# Tuning an antibody Fv against KhpA

The target is the RNA-binding protein KhpA from Lentisphaerota: MIKSFFKFLTGKSGASRGVQGSSKSTGSTGSLKDLENFVDYVVRALVDYPDSVRVSSDLEKDIKVIKIDCKKEDIGKIVGKRGKTIMAIRSLVSGAAGRLREKVSVEVVD

The starting Fv, numbered sequentially along each chain, is: VH: EVQLQQSGAELVRPGALVKLSCKASGFFFNYESIHWVKQRPEQGLELIGWISPFKGEIIYDPKFQDKASITADTSSNTAYLQLSSLTSEDTAVYYCARGDSILGFYWGQGTTLTVSS VL: DIKMTQSPSSMSASLGESVTITCKASRDVGLRVSWYQQKPWKSPKTLIYYTSFLGDGVPSRFSGSGSGQDYSLTISSLESDDTATYYCLQHLKKSATFGSGTKLELK

Backbone model:
Amino acid sequence: MIKSFFKFLTGKSGASRGVQGSSKSTGSTGSLKDLENFVDYVVRALVDYPDSVRVSSDLEKDIKVIKIDCKKEDIGKIVGKRGKTIMAIRSLVSGAAGRLREKVSVEVVD
Amino acid sequence: EVQLQQSGAELVRPGALVKLSCKASGFFFNYESIHWVKQRPEQGLELIGWISPFKGEIIYDPKFQDKASITADTSSNTAYLQLSSLTSEDTAVYYCARGDSILGFYWGQGTTLTVSS
Amino acid sequence: DIKMTQSPSSMSASLGESVTITCKASRDVGLRVSWYQQKPWKSPKTLIYYTSFLGDGVPSRFSGSGSGQDYSLTISSLESDDTATYYCLQHLKKSATFGSGTKLELK
Repeated sequence: MIKSFFKFLTGKSGASRGVQGSSKSTGSTGSLKDLENFVDYVVRALVDYPDSVRVSSDLEKDIKVIKIDCKKEDIGKIVGKRGKTIMAIRSLVSGAAGRLREKVSVEVVD
Repeated sequence: EVQLQQSGAELVRPGALVKLSCKASGFFFNYESIHWVKQRPEQGLELIGWISPFKGEIIYDPKFQDKASITADTSSNTAYLQLSSLTSEDTAVYYCARGDSILGFYWGQGTTLTVSS
Repeated sequence: DIKMTQSPSSMSASLGESVTITCKASRDVGLRVSWYQQKPWKSPKTLIYYTSFLGDGVPSRFSGSGSGQDYSLTISSLESDDTATYYCLQHLKKSATFGSGTKLELK
């Protein structure tokens, strides 16, 4: 599924920015699901127990919160040194969400 | 990388008002809160309150509700702490800190406020 | 309102010894406890976050542990540079509370 998110970011999907005359083929819900799947893919690639990873989302007021649930042993791998890994994930998600004019955050929960 | 740059030291008279600033670099307003912490000389750390600008929330410790006003300007990624009716009790170092549910606090360098008659 | 009871308030120890500082929360804080080292005229420095994860550049002789309401910071093989005041912080959701601090002095 990383290819789907990559196509979303680059605008090379036929259902995204490069399609004239079909400006709303993927509504915000579909595009936000792609962000959720991106987070799921990246987190599973970073951890020792990928089968224990659960990524979900909630709407809190006007902010979509993508929630990462994983084994406690793996939290450090998602967060990374000085938080750099989770900050990188958050930056990419925030940039993509901004193009959709959506407020999206990413949180690690337990 | 998140960096927190606080405004310079202040020397003010009792009864005055002061506004301290805390400029963040990076995307901290998307995911974190900015906390303000007071530390009197040789004393412990006291939470004043925090702002979560993205969520639109401002929370004060009751001890500071009539003393402090916390605001933020999201276009400049700057949080502010305003202190009113200053007395010698307000002489302290004031820290801003980014708060995160896993990472805890990342601290600014502090701003020294001296209230002297 | 979550209270953090930190002990001891001060302690003296010799180089090479091991010391433990404790914080007790007034309720379960879900491992959201961090520890900070503060030296005079300096801002606090992160030692431990999420109960047991080392901050960047922090030597492994610092360790944290705990669960529920009970948390501790252990400093093994004390060095002179460890003279400082240490604070715990709980940061569960929309709450944040500092312990009162522990002043550590080397004999």

All structures and binding effects described here are computed predictions, not measurements.

## Mutant 1

The substitutions are heavy-chain Tyr31Ile and light-chain Tyr50Glu. Tyr31 lies against target Arg90, Ser94, Ser105 and Val106 and hydrogen-bonds to the Arg90 backbone; Tyr50 touches target Ile75. With both applied, predicted binding is reduced, so the starting Fv remains the working design.

Ile31 makes no lasting contact, Glu50 still meets Ile75, and the binder shifts. Either losing the broad ring at 31 or placing a charge beside hydrophobic Ile75 could be responsible.

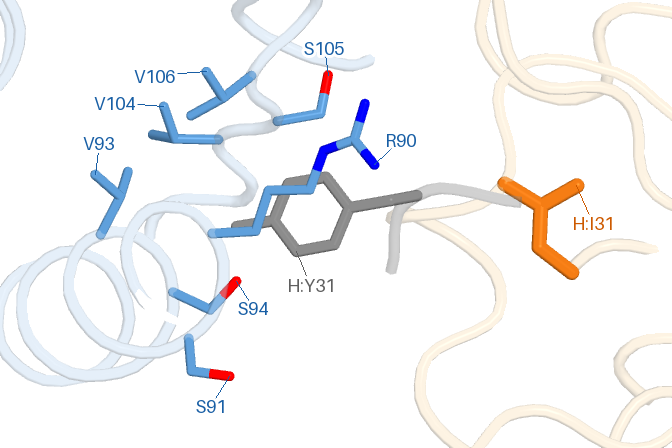
Heavy-chain Tyr31Ile, with the old side chain gray, the new one orange, and target residues including Arg90, Ser94 and Ser105 blue. In every panel, a dashed line is a polar contact in that particular model; the discussion ignores those that don't recur across predictions.

## Mutant 2

Heavy-chain Lys55Ile accompanies light-chain Ala96Val. Lys55 touches target Ile63 and forms a salt bridge with target Glu107; Ala96 has no stable partner. The modelled complex binds about as tightly as the working design, which is kept.

Ile55 retains Ile63 without the salt bridge, and Val96 stays unengaged. That charge pair seems dispensable in this setting.

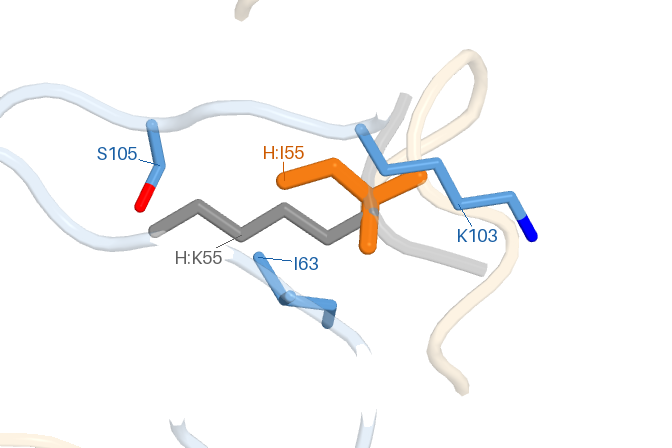
Heavy-chain Lys55Ile near target Ile63, Lys103 and Ser105, with the old binder overlaid on the new pose.

## Mutant 3

Heavy-chain Ser101Arg and Leu103Ile alter CDR-H3, where Ser101 grazes target Val108 and Leu103 rests on target Gly83. The pair is predicted to weaken binding.

Arg101 forms salt bridges with target Glu107 and Asp110, and Ile103 adds target Val79. However, heavy-chain Tyr31 loses target Arg90 and Ser105, which may outweigh those gains.

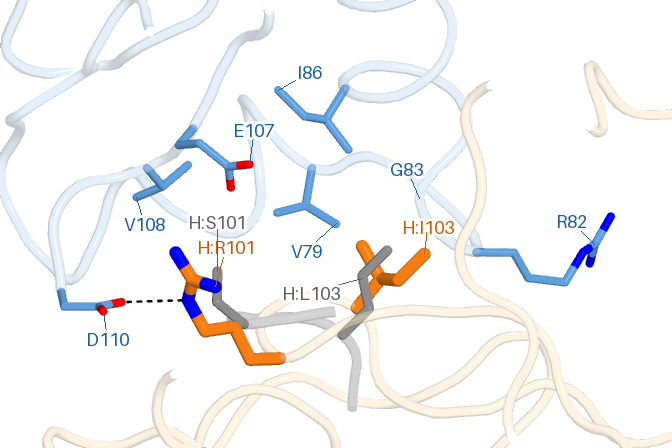
Heavy-chain Ser101Arg and Leu103Ile with target Val79, Gly83, Glu107 and Asp110.

## Mutant 4

Heavy-chain Lys55Asn and light-chain Asp56Glu replace residues that form salt bridges with target Glu107 and Arg82, respectively. Computed binding is roughly flat against the working design, and neither is adopted.

Both bridges disappear, though Asn55 still touches target Ile63 and Glu56 still touches Arg82. Exposed salt bridges often contribute little because water competes for the charges, which may apply here.

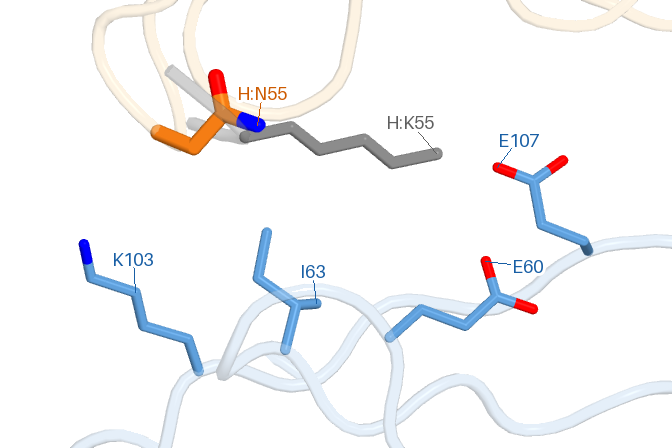
Heavy-chain Lys55Asn with target Glu60, Ile63 and Glu107.

## Mutant 5

Heavy-chain Tyr31His is paired with light-chain Tyr49Phe. Tyr31 spans the target patch around Arg90 and Ser105, while Tyr49, a framework residue, only brushes target Val79 and Gly80. Predicted binding improves, and this becomes the working design.

His31 keeps Ser105. Phe49 settles against target Arg82 and Gly83, and Arg82 gains contact with light-chain Leu54 and the light-chain Gly55 backbone while losing its bridge to light-chain Asp56. Removing the hydroxyl plausibly lets this target loop sit closer, although the two substitutions cannot be credited separately.

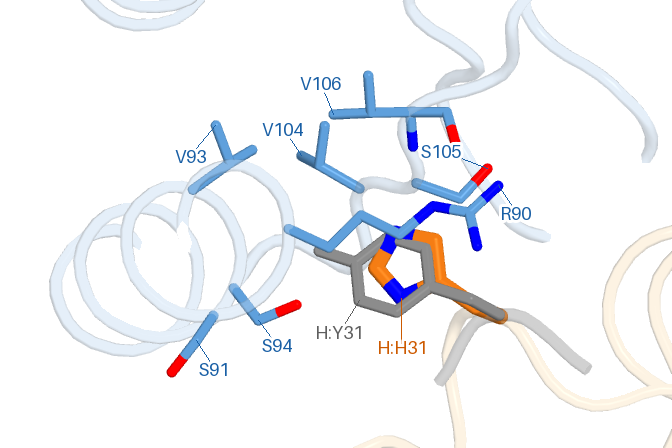
Heavy-chain Tyr31His with target Arg90, Ser94 and Ser105.

## Mutant 6

Heavy-chain Phe54Tyr adds a hydroxyl in CDR-H2. Phe54 lies against target Ile63 and Lys103 and shares a backbone hydrogen bond with target Asp62. The predicted outcome is a gain, and Tyr54 joins the working design.

Tyrosine preserves those contacts and also packs against Asp62, while heavy-chain Phe27 reaches target Arg90. The polar tip probably suits this charged surface while the ring continues to cover Ile63.

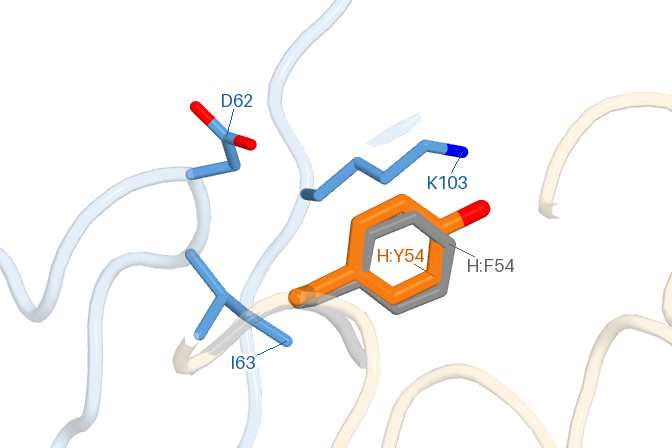
Heavy-chain Phe54Tyr with target Asp62, Ile63 and Lys103.

## Mutant 7

Heavy-chain Lys55Leu comes with heavy-chain Ile102Val. Lys55 now bridges both Glu60 and Glu107 of the target; Ile102 skims target Val79. With these applied, binding is expected to be reduced.

Leu55 touches target Glu60 and Ile63, and Val102 meets target Val79 and Val108. Both salt bridges go, however, and heavy-chain Tyr54 releases target Asp62. Added hydrophobic contact apparently does not compensate at this acidic patch.

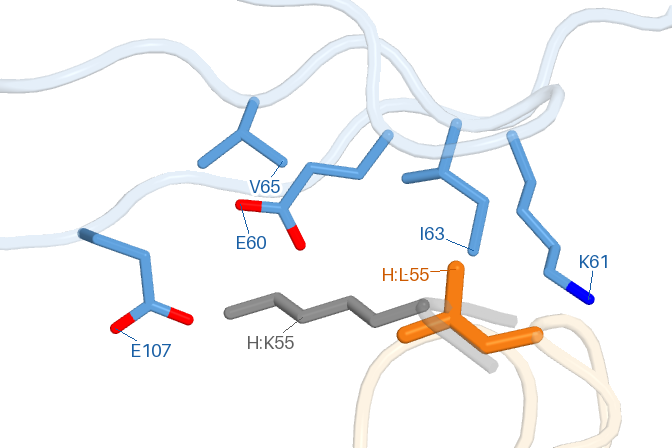
Heavy-chain Lys55Leu with target Glu60, Ile63 and Glu107.

## Mutant 8

The substitutions are heavy-chain Asn30Asp and Tyr54Phe. Asn30 lightly touches target Ile63, Lys103 and Ser105; Tyr54 holds target Asp62, Ile63 and Lys103. The modelled complex binds far less tightly than the working design.

Asp30 finds no partner, Phe54 keeps only Lys103, and heavy-chain Lys55 loses its bridge to target Glu107. Reversing mutant 6 likely explains part of the loss, and a new carboxylate near acidic target residues may add to it.

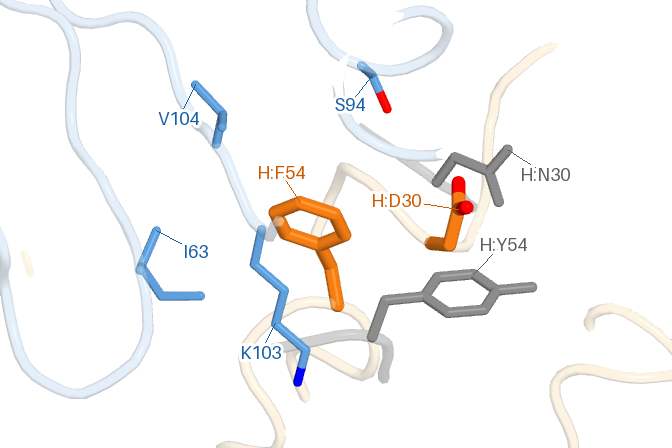
Heavy-chain Asn30Asp and Tyr54Phe near target Ile63 and Lys103, with the old binder overlaid on the new pose.

## Mutant 9

Heavy-chain Tyr54Phe and Lys55Arg change the ring beside target Asp62 and the charge between target Glu60 and Glu107. Together they weaken predicted binding.

Arg55 keeps the Glu107 bridge and hydrogen-bonds to target Ser105 but misses Glu60, while Phe54 loses Asp62. Conserving ring and charge seems insufficient to hold this stretch of the target.

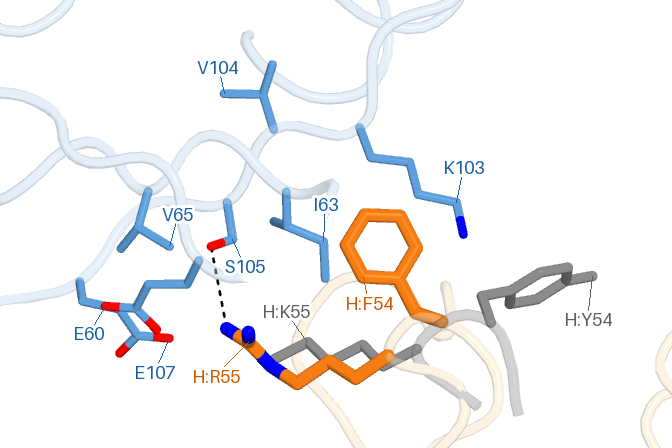
Heavy-chain Tyr54Phe and Lys55Arg near target Glu60, Ile63 and Glu107, with the old binder overlaid on the new pose.

## Mutant 10

Light-chain Tyr50Val and Leu54Trp alter CDR-L2, where Tyr50 covers target Ile75 and Leu54 touches target Arg82. Computed binding is down against the working design.

Val50 hardly reaches Ile75, and Trp54 simply keeps Arg82. The shorter side chain at 50 may be the cost, despite new light-chain contacts with target Val109 and Asp110.

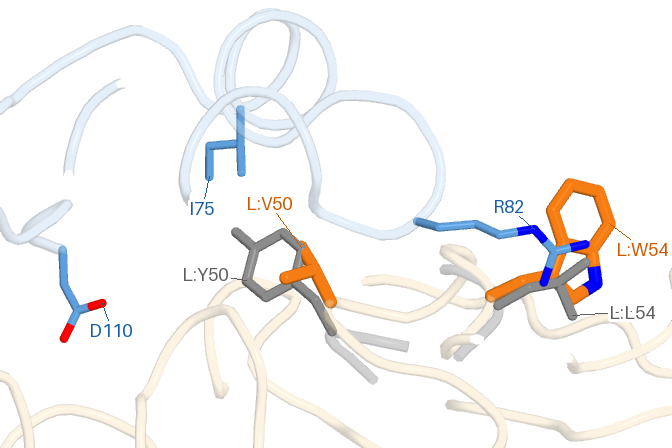
Light-chain Tyr50Val and Leu54Trp with target Ile75, Arg82 and Asp110.

## Mutant 11

Heavy-chain His31Tyr accompanies light-chain Phe49Tyr. His31 currently touches target Arg90 and Ser105; Phe49 lies against target Val79, Arg82 and Gly83. Predicted binding worsens sharply.

Tyr31 makes broader contact, including hydrogen bonds to the target backbone. Tyr49 hydrogen-bonds to the Gly83 backbone, but both it and light-chain Leu54 lose Arg82. As in mutant 5, snug packing on this loop appears to matter more than extra hydrogen bonds.

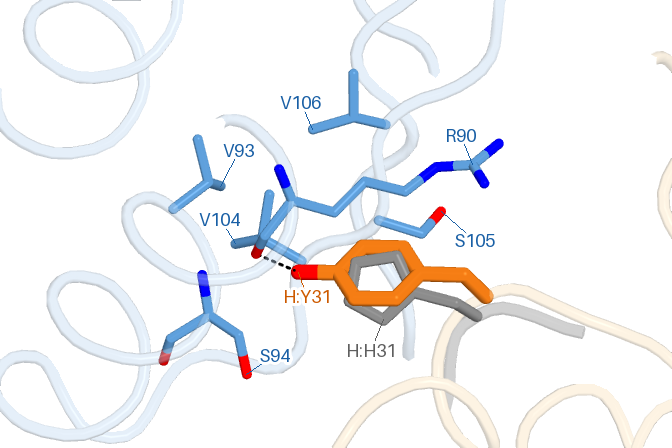
Heavy-chain His31Tyr with target Arg90, Ser94 and Ser105.

## Mutant 12

Heavy-chain Phe27Val and Asp100Ser both concern target Arg90. Phe27 lies across it and target Ser91 and Ser94, while Asp100 pairs with its charge. The predicted outcome is a loss.

Val27 reaches only Ser94, and Ser100 disengages. Arg90 thus loses both a ring and a counter-charge, which new hydrogen bonds from heavy-chain His31 apparently cannot replace.

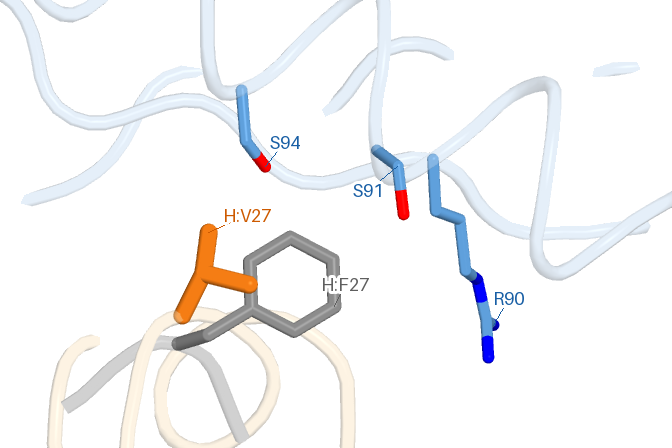
Heavy-chain Phe27Val with target Arg90, Ser91 and Ser94.

## Mutant 13

Heavy-chain Ile102Phe and Leu103Ile replace one residue that grazes target Val79 and another that rests on target Ile86. With both applied, modelled binding is reduced.

Phe102 spreads over target Ile75, Val79 and Val108, and Ile103 moves to target Met87. Elsewhere, heavy-chain Phe27, Tyr54 and Lys55 each lose an interaction, suggesting that the reshaped CDR-H3 unsettles the other heavy-chain loops.

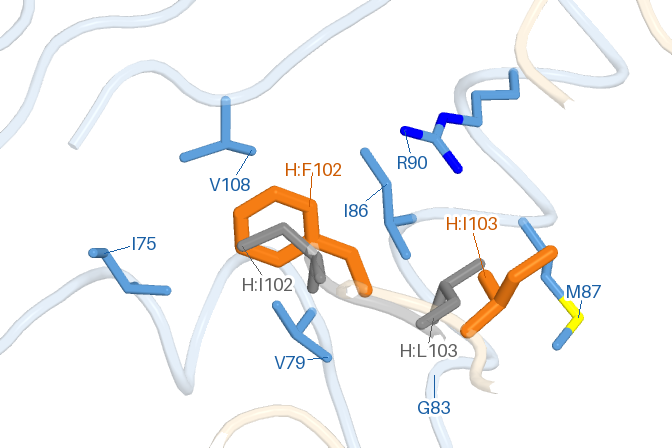
Heavy-chain Ile102Phe and Leu103Ile with target Ile75, Val79, Ile86 and Met87.

## Mutant 14

Heavy-chain Phe27Ser is paired with light-chain Leu54Trp. Phe27 covers the target helix at Arg90, Ser91 and Ser94; Leu54 touches target Arg82. The complex is predicted to bind less tightly than the working design.

Trp54 retains Arg82, whereas Ser27 makes no lasting contact. The missing ring is the likelier cause, though tryptophan may carry its own cost.

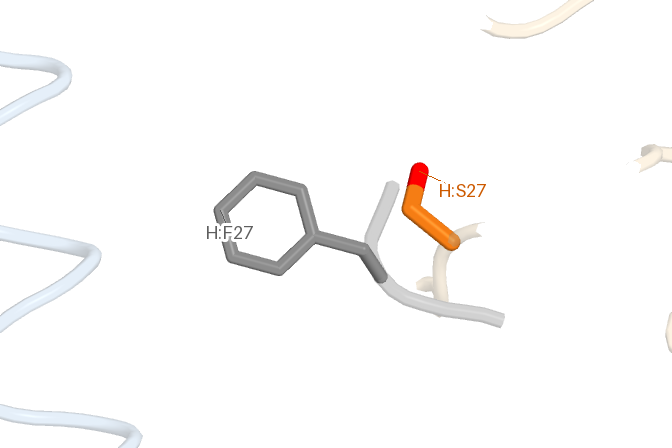
Heavy-chain Phe27Ser, with the old binder overlaid on the new pose and no target residue near enough to draw.

## Mutant 15

Heavy-chain Lys55Asn and Ile102Leu replace the partner of target Glu60 and Glu107 and a marginal contact with target Val79. The pair weakens computed binding.

Leu102 meets target Val79 and Ile86, but Asn55 touches only target Lys61, and heavy-chain Tyr54 loses target Asp62. Mutant 4 tolerates asparagine, so lysine may matter more once it engages both glutamates, though Leu102 could also contribute.

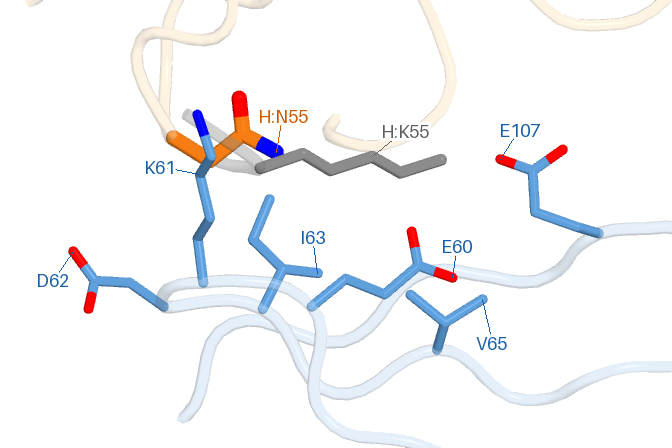
Heavy-chain Lys55Asn with target Glu60, Lys61 and Glu107.

## Mutant 16

Heavy-chain Asn30Tyr enlarges a CDR-H1 residue that only brushes target Ile63, Lys103 and Ser105. Predicted binding is about flat, and the working design keeps Asn30.

Tyr30 rests against Ile63 and Lys103, and heavy-chain His31 gains a hydrogen bond to target Ser94. Perhaps a second ring adds little where heavy-chain Tyr54 already covers the same residues.

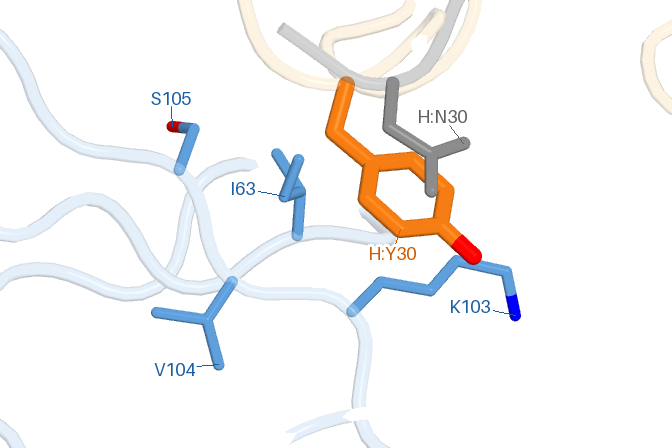
Heavy-chain Asn30Tyr with target Ile63, Lys103 and Ser105.

## Mutant 17

Heavy-chain Tyr54Val puts a short, branched side chain where the ring meets target Asp62, Ile63 and Lys103. Modelled binding worsens greatly.

Val54 keeps only Ile63, the backbone hydrogen bond to Asp62 disappears, and heavy-chain Phe27 leaves target Arg90. This single substitution suggests that the ring both supplies contact and helps seat the heavy chain.

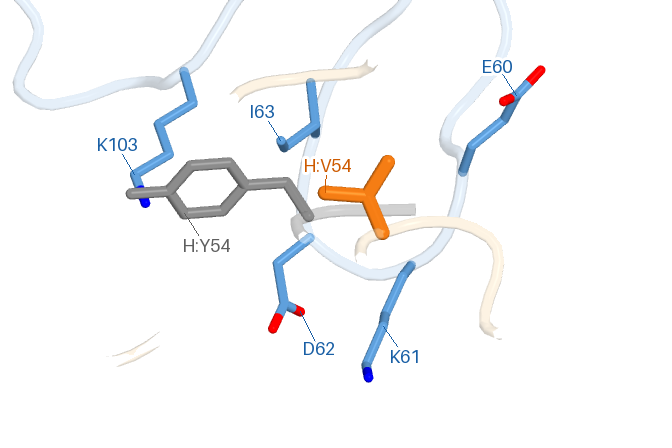
Heavy-chain Tyr54Val with target Asp62, Ile63 and Lys103.

## Mutant 18

Heavy-chain Phe27Val accompanies light-chain Phe49Tyr. Phe27 lies along the target's Arg90 helix, and Phe49 against target Val79, Arg82 and Gly83. The predicted outcome is a large loss.

Val27 loses the helix. Tyr49 hydrogen-bonds to the Arg82 and Gly83 backbone, but light-chain Leu54 again loses Arg82. The hydroxyl probably disturbs packing on this loop, compounding the missing ring at 27.

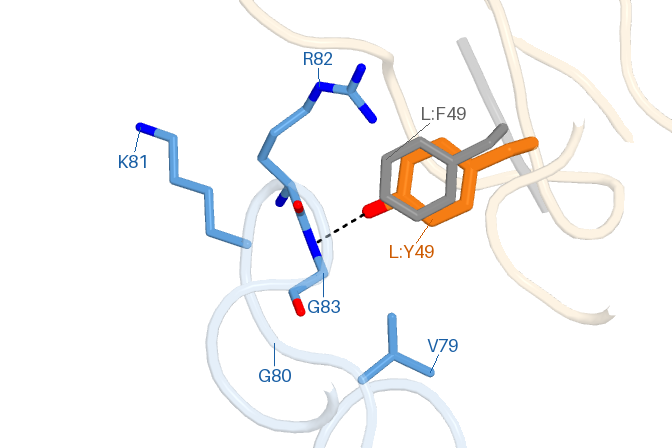
Light-chain Phe49Tyr with target Val79, Arg82 and Gly83.

## What KhpA wants from a binder

The best design is mutant 6, which carries heavy-chain Tyr31His and Phe54Tyr with light-chain Tyr49Phe. It is predicted to bind far better than the starting Fv, and its interface is modelled with confidence.

Its sequence is: VH: EVQLQQSGAELVRPGALVKLSCKASGFFFNHESIHWVKQRPEQGLELIGWISPYKGEIIYDPKFQDKASITADTSSNTAYLQLSSLTSEDTAVYYCARGDSILGFYWGQGTTLTVSS VL: DIKMTQSPSSMSASLGESVTITCKASRDVGLRVSWYQQKPWKSPKTLIFYTSFLGDGVPSRFSGSGSGQDYSLTISSLESDDTATYYCLQHLKKSATFGSGTKLELK

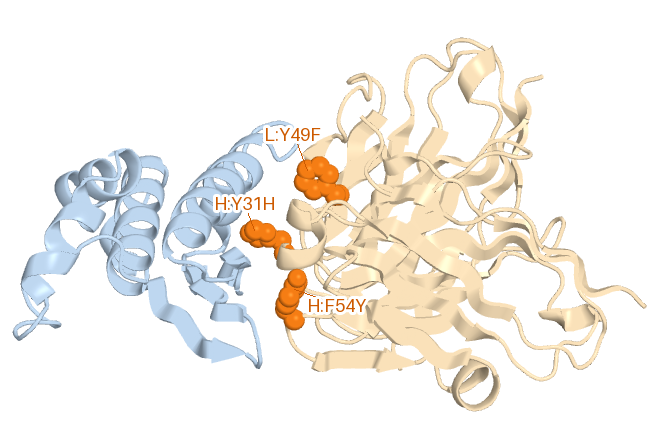
The final complex, with the target pale blue, the binder pale orange, and side chains that differ from the start as orange spheres.

The predictions most clearly favor tyrosine at heavy-chain 54, against target Asp62, Ile63 and Lys103. Evidence for the other preferences comes from paired substitutions and is less certain. It favors heavy-chain Lys55 between target Glu60 and Glu107, and heavy-chain Phe27, His31 and Asp100 surrounding target Arg90 with rings and a negative charge. On the light chain, it favors hydroxyl-free Phe49 and aliphatic Leu54 against the target's Arg82 loop, with Tyr50 covering target Ile75.

The predictions disfavor shrinking the aromatic residues at heavy-chain 27 and 54 or light-chain 50, restoring the hydroxyl at light-chain 49, and adding acids at heavy-chain 30 or light-chain 50. They also discourage reshaping heavy-chain 101 to 103, where new local contacts repeatedly come with losses elsewhere in the interface.